# Designing a minibinder around a target phenylalanine

A loop phenylalanine, with an arginine and a leucine nearby, marks this site on the target, a branched-chain amino acid transport system ATP-binding protein from Hyphomicrobiales. All structures and binding outcomes here come from computation, not measurement.

Target sequence: MAALSLTDLHAYYGKAHVLQGVSITVESGCVVGLFGRNGVGKTTLLQSAMGLGPRVIGGIFLDGEDFSGIPADHRARSGLGYMPQGVRVFRDLTVEENYRVAAYSVPKARDLDEIVGMVPELKDLLSRPAGRLSGGQQQLVSLMRSLATNCRFLMMDEPTEGLMPAMVERIAEVTKRLASAGYGVLLVEQSLLLGEAVCDRIHLMEKGRIVHSGRFDELSSSGAIAETLGLIH

Starting minibinder, 77 residues: MSKQKLKFIKELLEVLPKPINKISALDVILELMDQGVDTSKENMEKIRKRVKERYPNGDKGADAEDVLQLIIEILSE

Predicted complex (target, then binder):
């Protein structure tokens, strides 16, 4: 079975030991969520897996192949996609032109019609400048750019941050479609809305460590979510 | 719609040093475009020349922040 596997990851920014033995597996067709308060190491984990930023010790495997020490662009060409935190669109380009930039950056891009099939909200937006879209629509454009790289595993860093509830629901639906199409998805969030809606398994992170793992309903009923995230959701 | 901006972005993707990865290259280009840089052919040629001088043959990895700073300095001259 195809999987993204992170094994006993330690990550350092200088002397700061940010990740302290983190292990996560994302199987093809599954959505795995990582939740925790800001500052616990969620973004560092995605950057570590992508080969961006911190010094990393541990195993990073894509379909069983060890990617430790491999540059980020080689990881991307091997099927690892990354949707960074924040809105990442070329504001003066149309939605279609944003796709073309991403498609130009890789040897074999995913077809735009396939992406529109997964993200149908884009169909009527293609000719519009991305900067004139709502923030939620711009996040869909950012997701489109990540999908254009023809990834098989997609890591999303707080994809619903700052979005209105209707758009959070749209991101959840797109995430489900990705999993149904065979993608492995690792999403990082502070908010539990996506976790309940789409995740097959979640991990709760505190101070650079995974402290609980399981299905959302199991961790909700046990009180682990409330304990780890406190009263703020 | 600015075809000139799209052409400028594509040329930056070709010019940026390797092995700076294309995800990092796109982030550098996004930052430049957000700053409203002048996308003239003259500026592209300045960038091409100076990037080639700084990173000949792409024999070492390039840090995205260093590349961004170089391009900003070129465009501020």

The binder's first helix lies against target Phe90, Leu93, Val101 and Tyr104, while its second meets target Arg88, Val89 and Phe90. Each variant is made from, and compared with, the incumbent, the best binder so far.

## The two helices around target Phe90

What is the expected effect of Ile9Tyr on binding?

It is expected to diminish binding greatly. Binder Ile9 nestles among target Phe90, Leu93 and Val101, whereas the tyrosine variant cannot be placed reliably. This hydrophobic patch probably lacks room for a large ring with a polar tip.

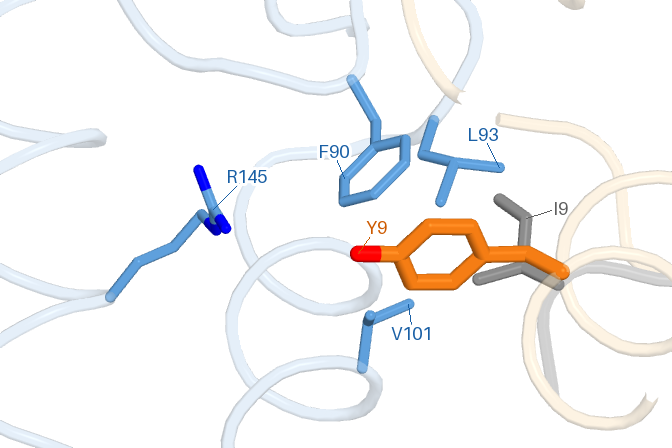
Ile9Tyr overlaid on the earlier pose, with the old side chain gray, the new one orange, and target Phe90, Leu93 and Val101 blue. Dashes in these pictures mark polar contacts in a single prediction; the text counts only contacts that most of the models share.

Is Met1Gly/Lys10Glu/Asp34Val predicted to disrupt association with the target?

Yes, modelled association weakens. Binder position 10 rests against target Tyr104 either way, position 1 has no lasting contact, and position 34 loses only a glancing touch on target Arg91. These contacts do not explain the loss.

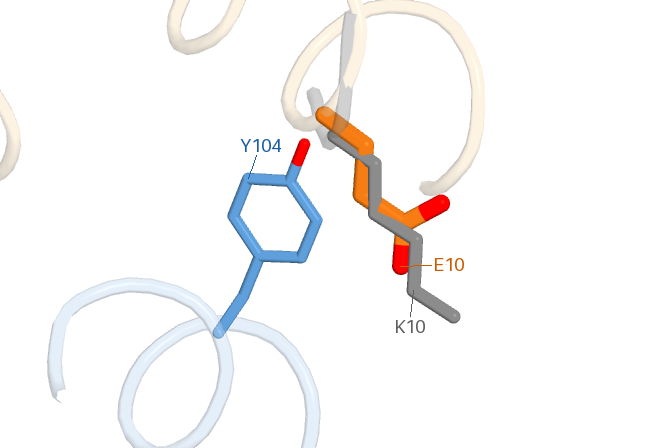
Lys10Glu beside target Tyr104.

Would Lys22Gln/Leu26Met/Ile29Pro be a step backward?

No, the prediction is more like standing still, and the starting design stays. Binder Met26 settles against target Phe90 and Val101, which leucine only grazes, and Pro29 keeps isoleucine's contact with Phe90. Binder position 22 remains at the fringe, near target Ser105.

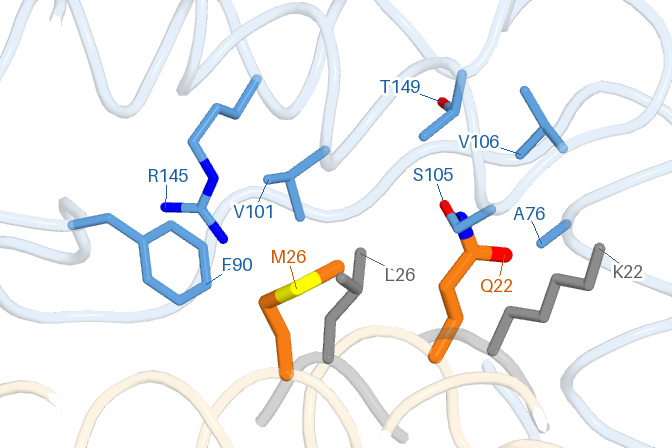
Leu26Met and Lys22Gln with target Phe90, Val101 and Ser105.

Does Lys10Leu/Leu30Glu raise, lower or preserve binding?

It raises predicted binding and becomes the incumbent. Binder Leu10 keeps the contact with target Tyr104 and adds Val101, a suitably nonpolar partner. Binder Glu30 lies along target Arg88, Val89 and Phe90 as leucine does, adding a hydrogen bond to the Val89 backbone and a salt bridge to target Arg145. Either mutation could account for the gain.

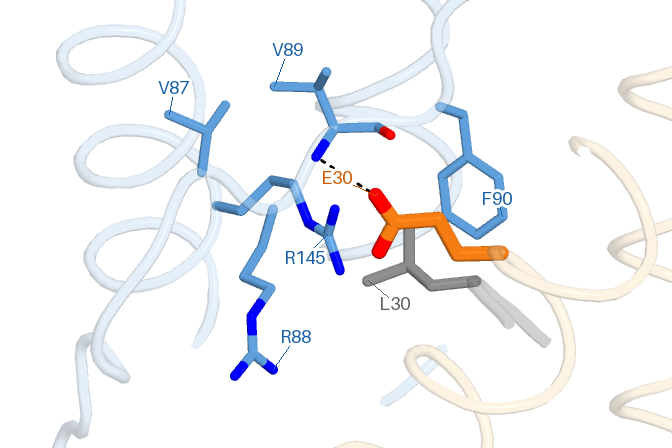
Leu30Glu with target Arg88, Val89, Phe90 and Arg145.

Does the Ile23Gln/Glu30Lys/Asp34Glu variant retain less affinity than the incumbent?

Yes, it is predicted to retain far less, and no trustworthy bound arrangement emerges. In the incumbent, Ile23 and Asp34 only skim the target, while Glu30 pairs with target Arg145. A lysine there may be repelled by target Arg88 and Arg145, though its effect is not isolated.

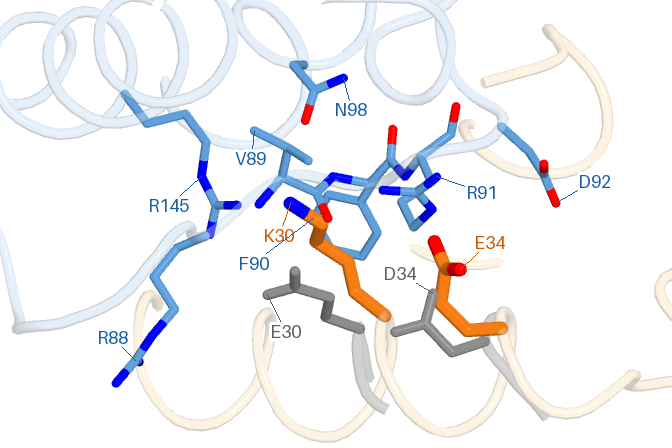
Glu30Lys and Asp34Glu overlaid on the earlier pose, near target Arg88, Arg91 and Arg145.

## The target's Val101 to Val106 stretch

How is Leu26Met expected to affect binding?

It is expected to have essentially no effect and is not kept. The binder side chain trades contact with target Phe90 for Val101, apparently an even exchange of hydrophobic partners.

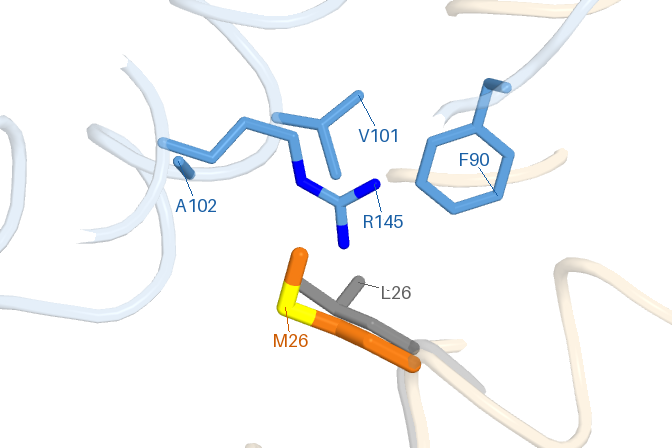
Leu26Met with target Phe90 and Val101.

Does Glu14Phe disrupt the binder's association with the target?

Yes, predicted association is severely disrupted. Binder Glu14 hydrogen-bonds to target Tyr104, which a phenylalanine side chain cannot do, and the variant finds no dependable position on the target. The missing bond, the ring's bulk or both may be responsible.

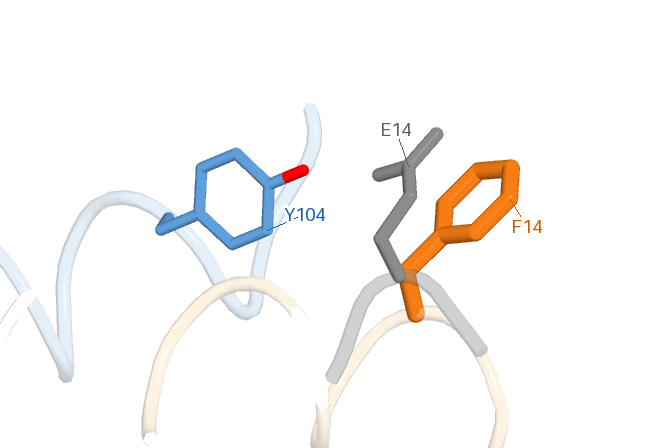
Glu14Phe beside target Tyr104.

Would Lys22Arg set this binder back?

No, it is a large predicted step forward and becomes the incumbent. Binder Lys22 simply leans on target Ser105. Arg22 hydrogen-bonds to the backbone of target Val101, Ala102 and Tyr104, touches Val106, and bonds through its own backbone to target Asp73. Arginine's broad guanidinium group can serve several carbonyls at once, which probably suits this end of a target helix. Next door, binder Ile23 gains contact with target Leu52 and Tyr82.

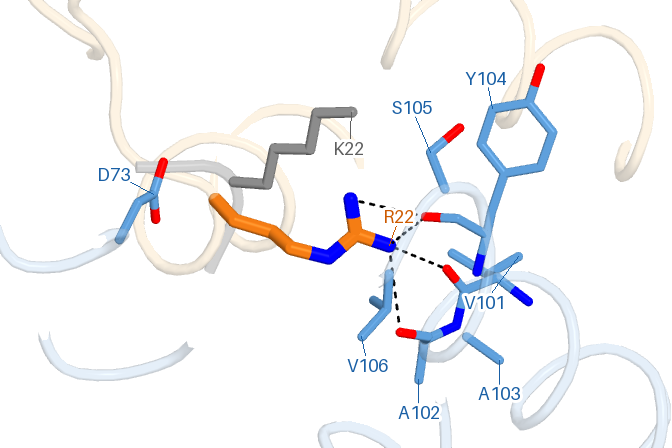
Lys22Arg with target Asp73, Val101, Ala102, Tyr104 and Val106.

## The binder's connecting loop and second helix

Is binding raised, lowered or preserved by Asn21Leu/Leu26Glu?

Computed binding is lowered sharply, despite new contacts. Binder Leu21 reaches target Met50 and Leu52 as well as Ala72. Binder position 26 leaves target Phe90 for Val101 and a salt bridge with Arg145, while binder Ile23 shifts from target Met50 and Leu52 to Pro84. Partly burying a charge may cost more than the salt bridge repays, but either mutation could be at fault.

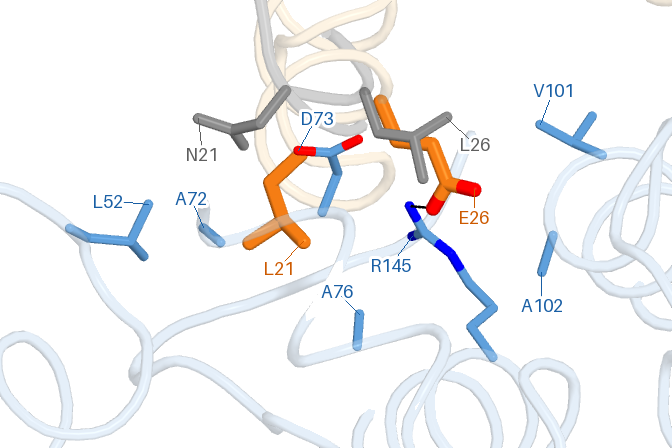
Asn21Leu and Leu26Glu with target Leu52, Ala72, Val101 and Arg145.

Does Pro19Leu/Asn21Pro/Ile23Gln leave the binder with less affinity than the incumbent?

No, it holds more predicted affinity, and all three mutations carry forward. Binder Pro21 adds target Leu52 to the existing Ala72 contact and may stiffen the loop. Binder Gln23 keeps target Leu52 and Tyr82 but drops Met50, and position 19 still has no stable partner. Elsewhere, binder Glu30 gains a salt bridge to target Arg88 and loses its bond to the Val89 backbone, while binder Ser2 and Arg22 release target Leu93 and Val106, respectively. No single mutation can be credited.

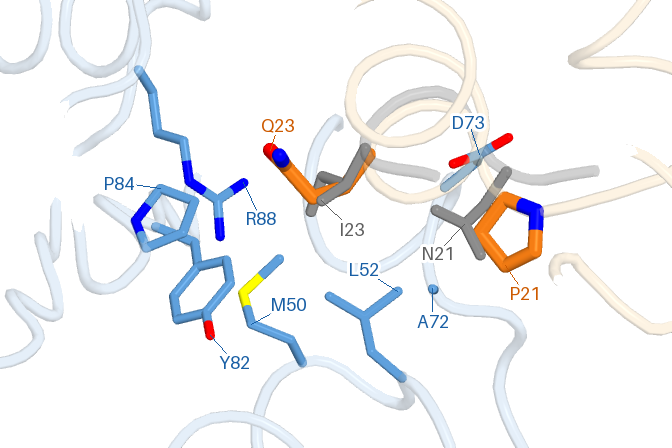
Ile23Gln and Asn21Pro with target Leu52, Ala72 and Tyr82.

What effect on binding is expected from Glu30Met?

Next to none is expected, so glutamate stays. Binder Met30 gives up the salt bridges to target Arg88 and Arg145 but still covers Arg88 and Phe90 and adds Val89. Binder Lys5 also stops packing against target Asp92. Nonpolar contact at position 30 appears able to stand in for charge pairing.

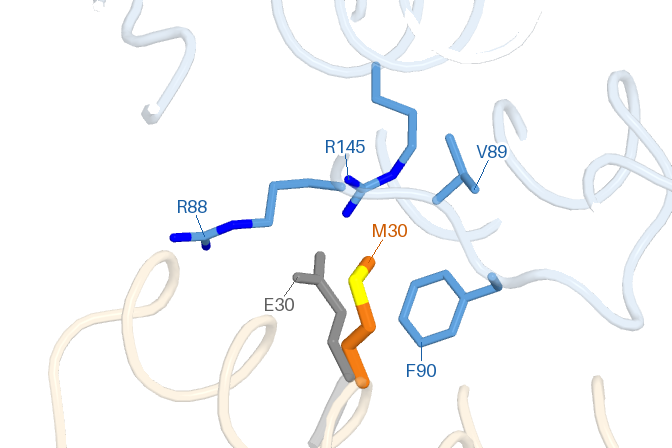
Glu30Met with target Arg88, Val89, Phe90 and Arg145.

Is association disrupted by Ile20Thr/Leu26Gln/Glu30Leu?

Yes, modelled association suffers badly. Binder Gln26 forms hydrogen bonds to target Arg145 and the Val101 backbone, where leucine makes only faint contact. Binder Leu30 keeps the packing but forfeits the salt bridges, and position 20 loses a slight touch on target Asp73. Meanwhile, binder Arg22 loses its bonds to target Asp73, Val101 and Ala102. Gln26 may compete with it for the same stretch of backbone, although three simultaneous mutations leave the cause open.

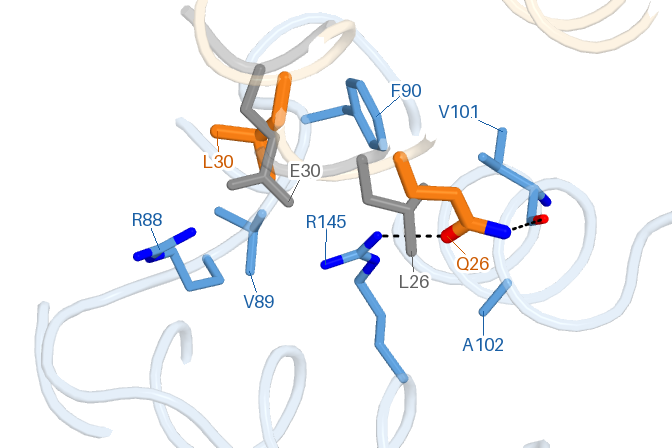
Glu30Leu and Leu26Gln with target Arg88, Phe90, Val101 and Arg145.

Would Arg22Tyr be a step backward?

Yes, predicted binding worsens greatly. Binder Tyr22 merely rests against target Asp73, with none of arginine's hydrogen bonds, and binder Glu30 loses its salt bridge to target Arg88. This suggests that position 22 depends on hydrogen bonding, which bulk cannot replace.

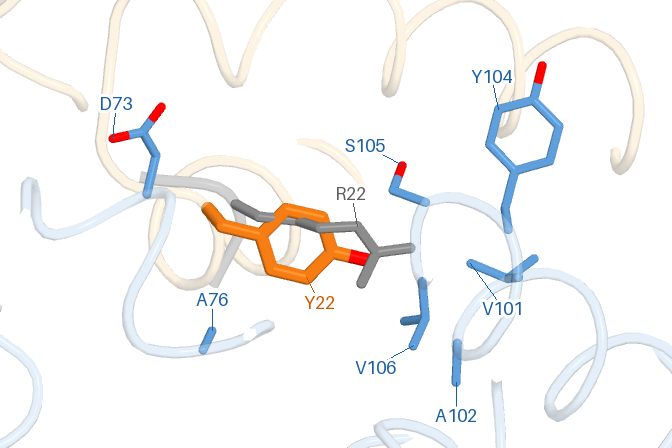
Arg22Tyr with target Asp73, Val101, Ala102 and Tyr104.

## The flanks at target Tyr104 and Arg88

Does Ile9Val/Glu14Asp raise, lower or preserve binding?

It roughly preserves predicted binding, leaving the incumbent in place. Binder Val9 loses target Leu93 but holds Phe90 and Val101, and binder Asp14 still touches and hydrogen-bonds to target Tyr104. Both positions seem to tolerate a shorter side chain of the same chemistry.

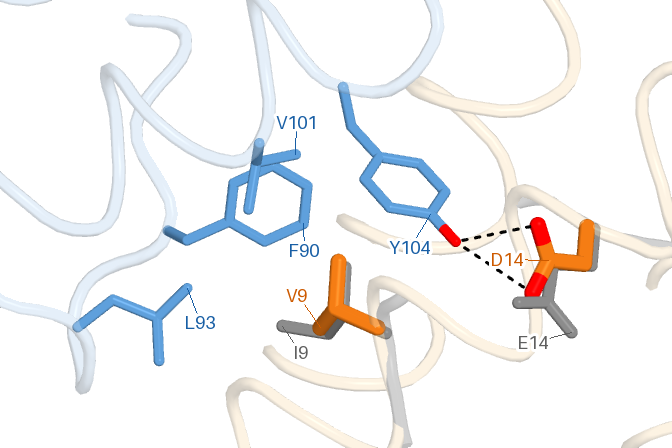
Ile9Val and Glu14Asp with target Phe90, Leu93, Val101 and Tyr104.

Does the Leu10Met/Asp27Tyr variant retain less affinity than the incumbent?

No, its computed affinity is about the same, and it is not adopted. Binder Met10 stays on target Tyr104 while swapping Val101 for Arg100. Binder Tyr27 only brushes target Arg88, so aspartate's salt bridge there looks dispensable, unless methionine offsets its loss.

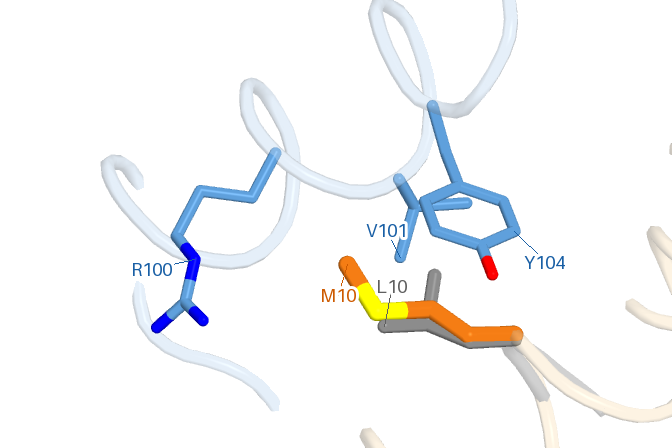
Leu10Met with target Arg100, Val101 and Tyr104.

## The whole interface

The best design is Lys10Leu/Pro19Leu/Asn21Pro/Lys22Arg/Ile23Gln/Leu30Glu. It is predicted to bind far better than the start, through a confidently modelled interface.

Final sequence: MSKQKLKFILELLEVLPKLIPRQSALDVIEELMDQGVDTSKENMEKIRKRVKERYPNGDKGADAEDVLQLIIEILSE

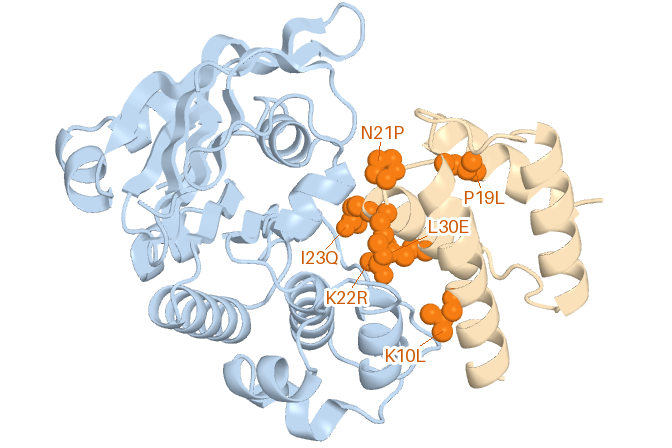
The final complex, with the target pale blue, the binder pale orange and the mutated side chains as orange spheres.

The predictions most clearly favor arginine at binder position 22, bonding to the backbone of target Val101, Ala102 and Tyr104. They also favor a compact aliphatic residue at position 9, against target Phe90 and Val101, with leucine or methionine at 10 and a carboxylate at 14 to meet target Tyr104. Binder Ile29 and Met33 help cover Phe90, as does either glutamate or methionine at 30. Binder Leu19, Pro21 and Gln23 are favored as a set, the latter two reaching target Leu52.

The predictions argue against tyrosine at 9 or 22 and phenylalanine at 14. Less certainly, since these mutations come with others, they discourage lysine at 30 and glutamate or glutamine at 26, where leucine or methionine is the safer choice.